# Tuning a nanobody against an ABM domain protein

The target is an ABM domain-containing protein from an unclassified member of Candidatus Aminicenantes, and the sequence here may cover just one domain.

Target sequence: MNLRVGRRTGFMIPNPADTKNPSKTRGENMFARVTTLPFLVEKYDEGVRIFKESVVPAAKAQKGFRAAFLLGNRKDGRGLALTFWDDEASAVANEENLYYQEQLIKFLPNFTSDPIREGFEVVVEAR

Starting nanobody: QVQLQESGGGLVQAGGSLRLSCAVSGSTSNIISVGWYRQAPGKQREFVASIRSNGRTDYRDSVKGRFTISRDNAKNTVYLQMNSLKPEDTAVYYCNAFSQYSGPVDYFKIYWGQGTQVTVSS

Folding the sequences together gives this model.
């Protein structure tokens, strides 16, 4: 019996039994990984090719994958890889010892400098 | 810092074999992969093989079945056994180490050796 139980709190008439609807993904903002890909300008197209042909399929095979983007500036070779995951736990599990590193080693001859990676909670999403 | 010293290159006839060695020294505890890349004259440096810290190996398609990467952790040395060599395998072979320093921001470091020449005559 779910009488008087609503999905909101604070506004119910004398018998409000509102509780938050539990879901399997409490605190379920997406998690983003952002990696610098500092390509040599003359190797920019090769870097894009590697991302498209190797990184994307490998990422899509990982549990919790949501999306991937490669941002690039052709004038100076800067790339920025963005991958999005169901949650931080999914991203951590999919880093289980080498999916990410397996992909990154394919770029090493194309880089001008060392890459850096950061993780972020996605706090606002608009489409 | 990580230092890499390659050895074992040379001149060999097609069909022959060579074993390359990469001695790894310095701060080795954060290395996540050691690998071999090669560069022929006028060509871009290309991936050949890698061995990761968990023991997994990866190969360029054109060398699968002919080349084997391995490591000896006691000697901090990574080997590339090259069998059935072809003239198109002629290149300078470079050892690479790739380190990861995890934290609130992950930093990576890329190390290259000086290279060893492999020449395969027909």
């Amino acid at each position: 019996m779910n009488l008087r139980v609503g999905r909101r709190t604070g506004f119910m008439i004398p018998n409000p039994a509102d509780t938050k609807n539990p879901s399997k993904t409490r605190g379920e903002n997406m998690f983003a990984r952002v990696t610098t890909l500092p390509f040599l300008v003359e190797k920019y197209d090769e870097g894009v090719r590697i991302f498209k042909e190797s990184v994307v399929p490998a990422a899509k095979a990982q549990k919790g994958f949501r999306a991937a983007f490669l941002l690039g500036n052709r004038k100076d070779g800067r790339g920025l890889a963005l991958t999005f995951w169901d949650d931080e736990a999914s991203a951590v599990a999919n880093e289980e010892n080498l999916y990410y590193q397996e992909q990154l080693i394919k770029f090493l001859p194309n880089f001008t400098s060392d890459p850096i990676r950061e993780g972020f909670e996605v706090v606002v999403e608009a489409r | 810092q990580v230092q890499l010293q390659e050895s074992g290159g040379g001149l060999v006839q097609a069909g022959g074999s060579l074993r390359l060695s990469c001695a790894v020294s310095g701060s080795t505890s954060n290395i996540i992969s050691v690998g071999w890349y090669r560069q022929a004259p006028g060509k871009q440096r290309e991936f050949v093989a890698s061995i990761r810290s968990n023991g997994r190996t990866d190969y360029r398609d054109s060398v699968k079945g002919r080349f084997t990467i391995s490591r000896d952790n006691a000697k901090n040395t990574v080997y590339l056994q090259m069998n059935s060599l072809k003239p198109e395998d002629t290149a300078v072979y470079y050892c690479n180490a790739f380190s990861q320093y995890s934290g609130p921001v992950d930093y990576f470091k890329i190390y290259w050796g000086q290279g060893t020449q492999v020449t395969v005559s027909s």

The site runs mainly from target Glu95 to Glu118, through a helical stretch and a loop into a strand. Residues are numbered sequentially along each chain, not by an antibody scheme.

Each step makes one change to the parent sequence, meaning the best design so far. All structures and binding effects are computed rather than measured, so they may be mistaken.

## Step 1: F98P

Is F98P a gain, a loss or a wash? A large predicted loss, so the parent sequence stays. Binder Phe98, in the CDR3 loop, rests against target Leu104, Ile105 and Leu108. With proline, the nanobody cannot be placed reliably. Proline restricts the backbone and lacks an amide hydrogen, so it may distort the base of the loop.

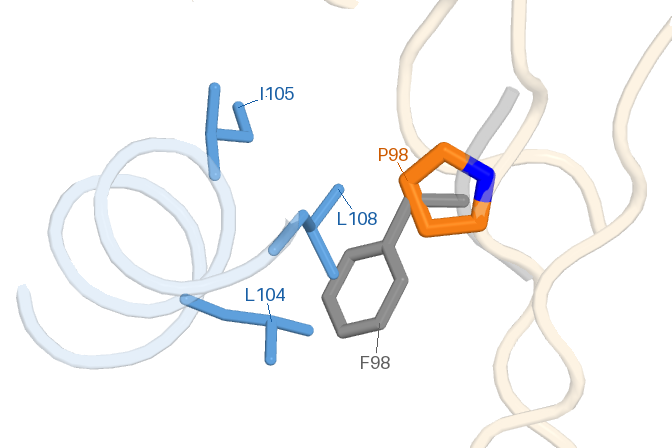
F98P beside target Leu104, Ile105 and Leu108, with the old side chain gray, the new one orange and target residues blue. Here and below, any dashes link polar atoms that lie close in one sampled model; the description keeps to bonds found in a majority of the models.

## Step 2: R56G

Where does R56G land relative to the parent sequence? Above it in the prediction, and the change is kept. Binder Arg56, in CDR2, forms a salt bridge with target Glu102, whereas glycine makes no lasting contact. Binder Ile110 also loses touch with target Phe111. These lost contacts do not explain the gain.

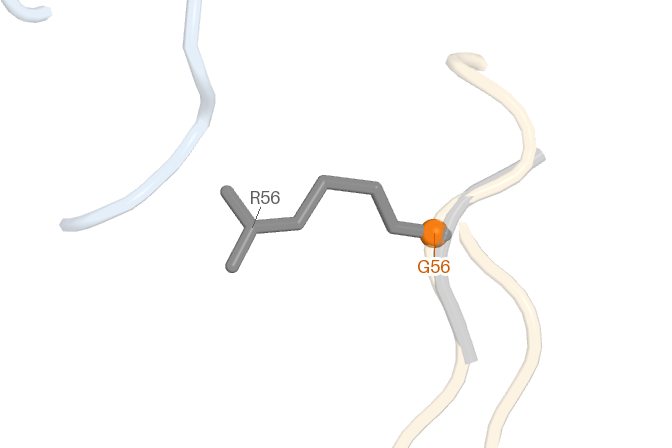
R56G, with the old binder laid onto the new pose.

## Step 3: F108R

What does F108R do to the interaction? It is predicted to loosen it sharply, and is dropped. Binder Phe108, in CDR3, nestles against target Leu104, Pro115 and Arg117, with a backbone hydrogen bond to Pro115. Arginine leaves no dependable binding pose, probably because a flexible, positive side chain suits neither the nonpolar patch nor the neighboring Arg117.

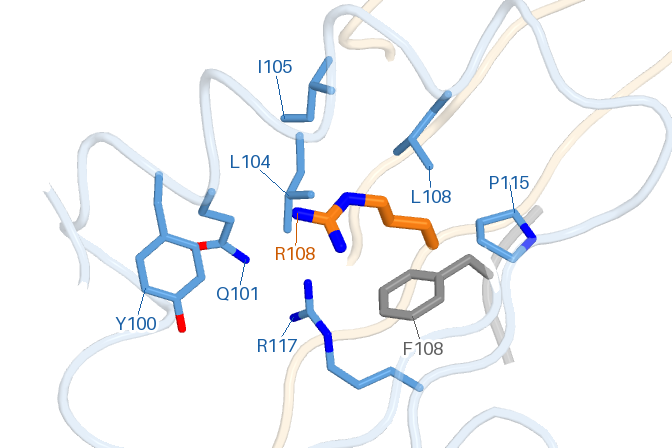
F108R among target residues including Tyr100, Leu104, Pro115 and Arg117.

## Step 4: I31F

Does I31F help, hurt or make no difference? It hurts predicted binding, so isoleucine stays. Neither residue at this CDR1 position holds a contact with the target, yet the pose shifts. Binder Phe108 gains target Tyr100, binder Arg52 leaves target Leu98, and binder Asp58 moves away from the like-charged target Glu102. This mixture offers no clear cause.

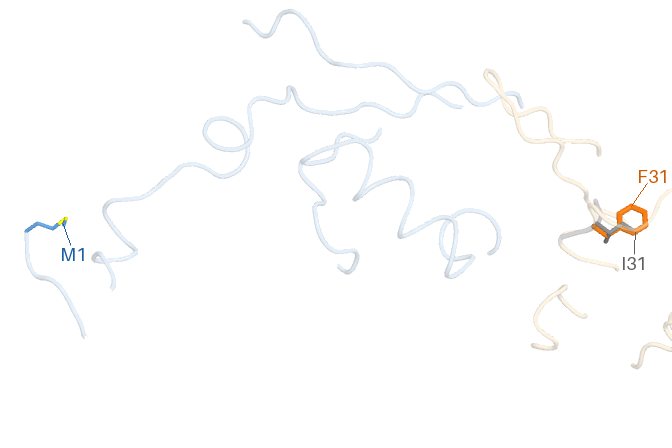
I31F with target Met1.

## Step 5: D106L

How does D106L compare with the parent sequence? It is predicted to fall far below, and is discarded. Binder Asp106, in CDR3, holds target Arg117 through packing, a backbone hydrogen bond and a salt bridge. Leucine keeps the first two and touches target Glu95, but cannot pair charges, which is the likely cost. Binder Arg52 also loses target Leu98, and binder Gln100 its hydrogen bond to target Glu95.

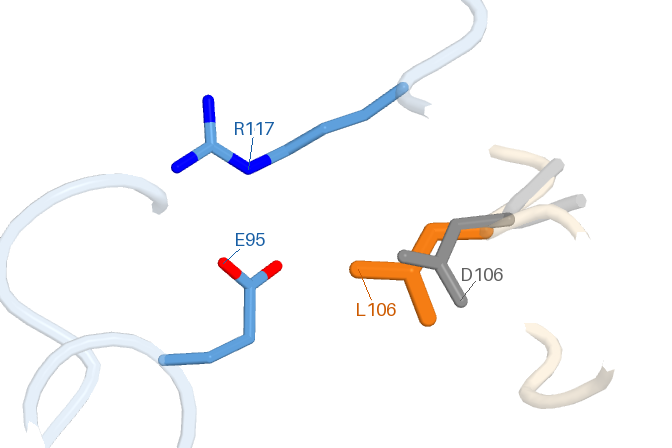
D106L beside target Glu95 and Arg117.

## Step 6: S53R

How does S53R affect the interaction? Predicted binding holds about level, and the parent sequence stays. Binder Ser53, in CDR2, only grazes target Leu98, and arginine finds no steady partner, so little is lost or gained.

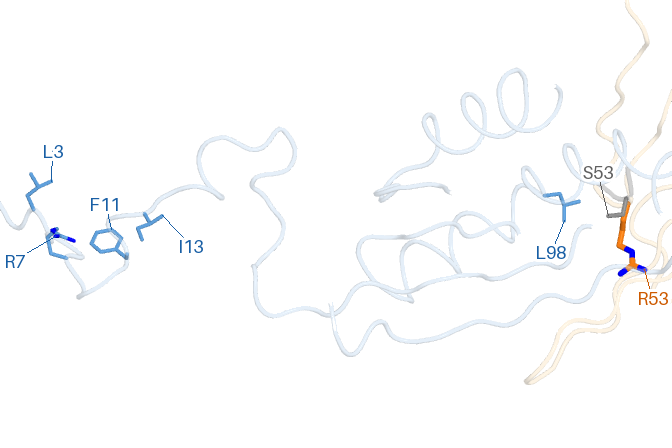
S53R with target Leu3, Arg7, Phe11, Ile13 and Leu98.

## Step 7: F98Y

A quick check on F98Y: gain, loss or wash? A predicted loss, so it is not kept. The new hydroxyl hydrogen-bonds to the backbone of target Gln101, and the ring lies against Gln101 and Leu104, giving up Ile105 and Leu108. Binder Val105 and Phe108 pick up target Ile116 and Tyr100, respectively. A polar bond seems a poor trade for nonpolar contact on this helix face.

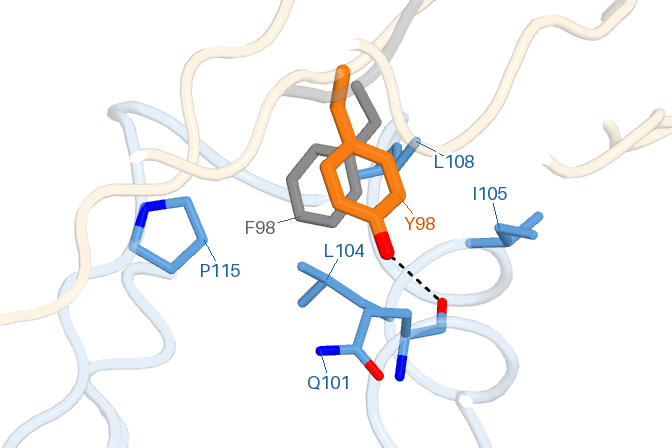
F98Y with target Gln101, Leu104, Ile105, Leu108 and Pro115.

## Step 8: N54G

Where does N54G stand against the parent sequence? Below it in predicted binding, so asparagine remains. Binder Asn54, in CDR2, leans on target Leu98, and glycine has no side chain to do so. Losing that contact, or making the loop more flexible, may outweigh a new contact between binder Phe98 and target Pro115.

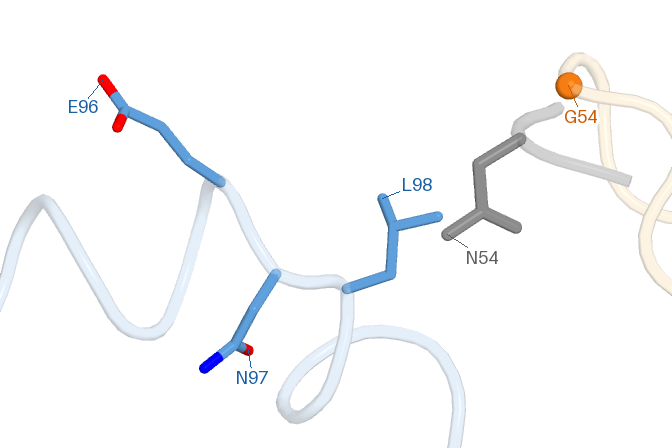
N54G near target Glu96, Asn97 and Leu98.

## Step 9: F108L

What happens to the interaction with F108L? It is predicted to weaken greatly, and the change is dropped. Binder Phe108 sits against target Leu104, Pro115 and Arg117, while the leucine variant has no reliable placement. Since arginine also fares badly, the position appears to need more than a greasy or long side chain, probably the broad, flat ring.

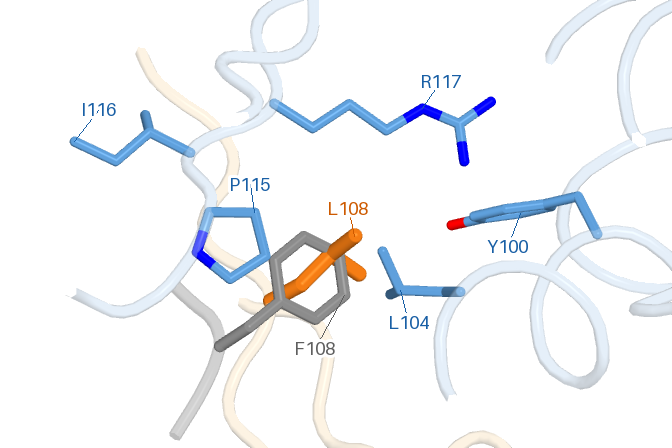
F108L with target Tyr100, Leu104, Pro115, Ile116 and Arg117.

## Step 10: R52F

Does R52F bring a gain, a loss or neither? A predicted gain, and it joins the parent sequence. Binder Arg52, in CDR2, touches target Leu98 and Glu102 and forms a salt bridge with the latter. Phenylalanine gives up the bridge but touches both, adding target Gln101 and Ile105. Covering this surface with a ring may be worth more than pairing charges.

The pose shifts too. Binder Phe98 gains target Pro115, binder Ile110 regains target Phe111, and binder Asp106 nears the like-charged target Glu95. Binder Gln44 and Gln100 let go of target Lys43 and Gln101, respectively.

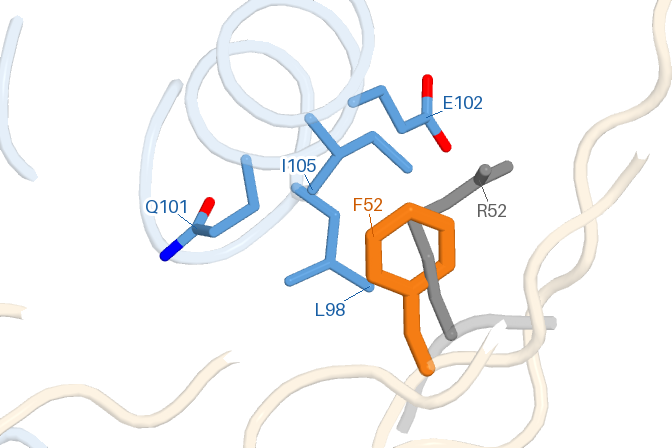
R52F against target Leu98, Gln101, Glu102 and Ile105.

## Step 11: S102R

Where does S102R land next to the parent sequence? On par in the prediction, so it is not adopted. Binder Ser102, in CDR3, has no stable contact. Arginine forms a salt bridge with target Glu95, and binder Gln100 recovers its hydrogen bond to target Gln101. The cost of ordering a long side chain and stripping away its water may cancel the benefit.

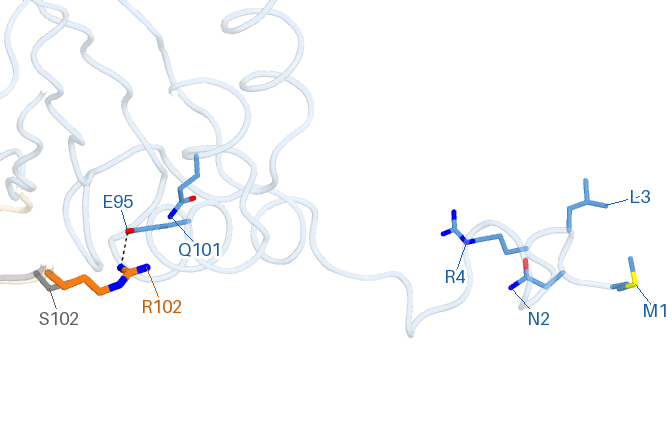
S102R with target Glu95, Gln101 and Met1 through Arg4.

## Step 12: Y107R

What does Y107R do to the interaction? Nothing notable is predicted, and tyrosine stays. Binder Tyr107, in CDR3, lies against target Ile116, while arginine only brushes Pro115 and Ile116. That side-chain packing apparently contributes little.

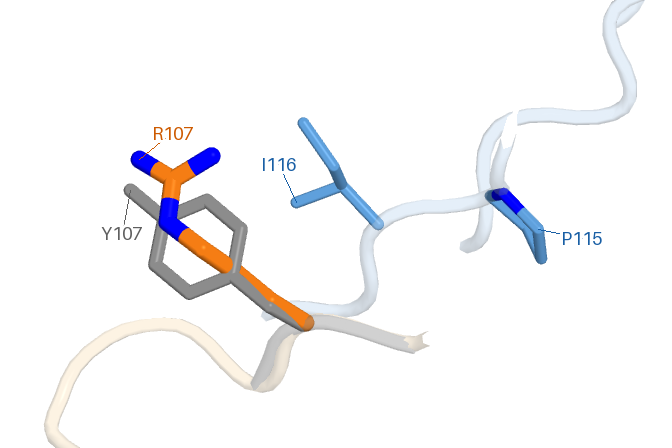
Y107R beside target Pro115 and Ile116.

## Step 13: F98L

Gain, loss or wash for F98L? A predicted gain, carried forward. Binder Phe98 reaches target Leu104, Ile105, Leu108 and Pro115, whereas leucine keeps only Leu108. Binder Asp106 also no longer sits near the negative target Glu95. Perhaps a smaller nonpolar residue lets the interface settle, without proline's backbone restriction or tyrosine's hydroxyl.

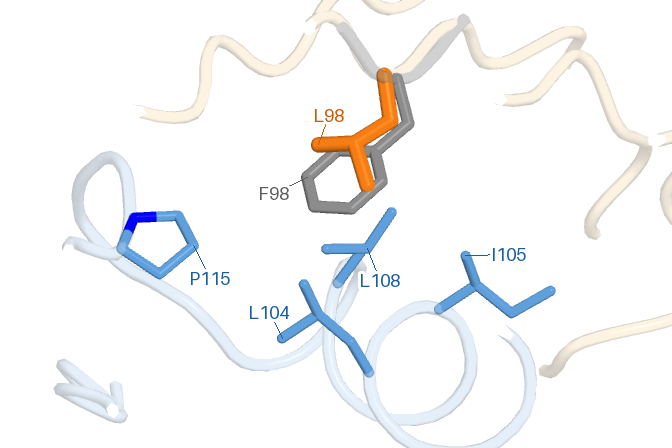
F98L with target Leu104, Ile105, Leu108 and Pro115.

## Step 14: D106F

How does D106F measure up to the parent sequence? Far below it in predicted binding, so aspartate stays. Like leucine here, phenylalanine touches target Glu95 and Arg117 and keeps the backbone hydrogen bond, but forfeits the salt bridge. The pose shifts: binder Ile32 meets target Gln101, while binder Phe108 and Ile110 lose target Arg117 and Phe111, respectively. Both replacements suggest that the negative charge matters.

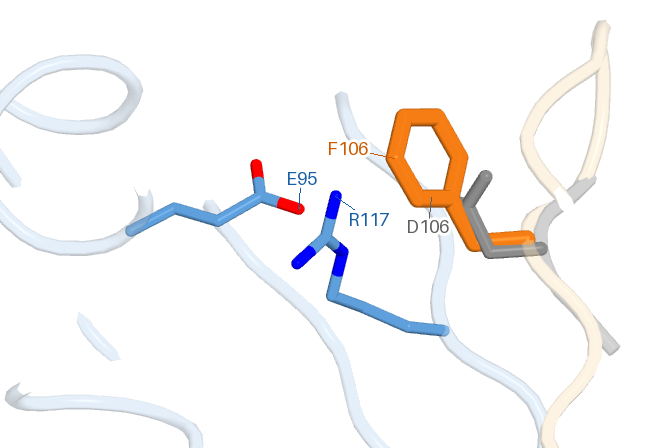
D106F beside target Glu95 and Arg117.

## Step 15: I110Y

What effect does I110Y have on the interaction? It loosens the modelled interaction and is set aside. Binder Ile110, in CDR3, fits against target Leu108, Phe111 and Pro115, and its backbone hydrogen-bonds to target Asp114. Tyrosine keeps that packing but swaps the bond for one to the backbone of target Ser113, which it also touches.

Binder Leu98 loses target Leu108, although binder Ile32 and Gln100 gain target Gln101. The bulkier ring may nudge its neighbors out of place.

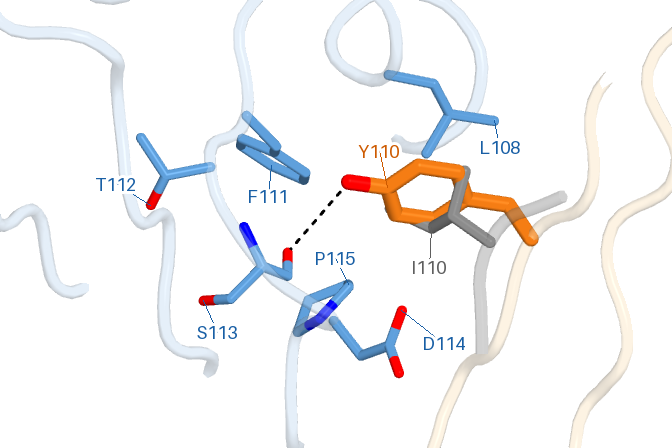
I110Y with target Leu108 and Phe111 through Pro115.

## Step 16: F52Y

Is F52Y a gain, a loss or a wash? A predicted wash, so phenylalanine remains. Both rings cover target Leu98, Gln101, Glu102 and Ile105, which suggests that the ring does the work and the hydroxyl is merely tolerated.

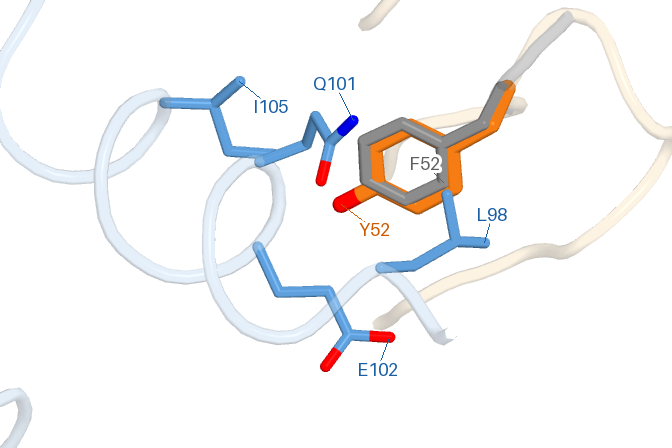
F52Y against target Leu98, Gln101, Glu102 and Ile105.

## The final design: R52F, R56G and F98L

The best design carries these three changes and is predicted to be far better than the starting nanobody, with a confidently modelled interface.

Final sequence: QVQLQESGGGLVQAGGSLRLSCAVSGSTSNIISVGWYRQAPGKQREFVASIFSNGGTDYRDSVKGRFTISRDNAKNTVYLQMNSLKPEDTAVYYCNALSQYSGPVDYFKIYWGQGTQVTVSS

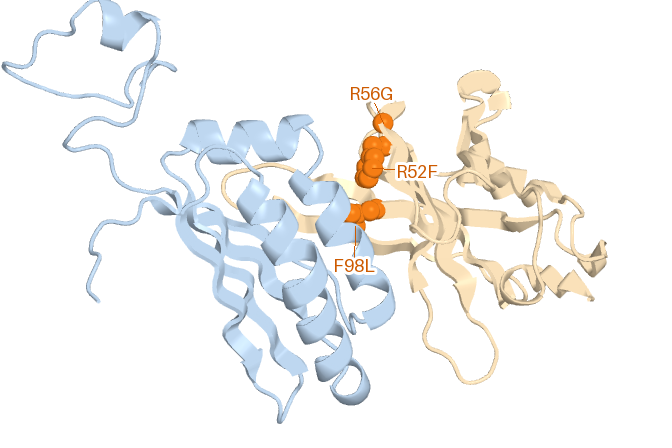
The final complex, with the target pale blue, the binder pale orange and the side chains that differ from the start as orange spheres.

## What this target wants from a binder

Along the target's strand and loop, the predictions favor a negative charge at binder position 106 for target Arg117, phenylalanine at 108 against target Leu104 and Pro115, and isoleucine over bulkier tyrosine at 110. Backbone hydrogen bonds from all three help hold CDR3 in place.

On the helical side, they favor an aromatic ring at binder position 52, a modest nonpolar leucine at 98, asparagine over glycine at 54, and glycine over arginine at 56. Binder framework residues Tyr37, Arg45 and Trp112 gather around target Pro109, and binder Lys109 pairs with target Asp114, though these positions are untested.

The predictions argue most strongly against making binder position 106 hydrophobic, removing the ring at 108 or putting proline at 98. Tyrosine at 98 and phenylalanine at 31 are also disfavored, and arginine at 53, 102 or 107 brings no expected benefit.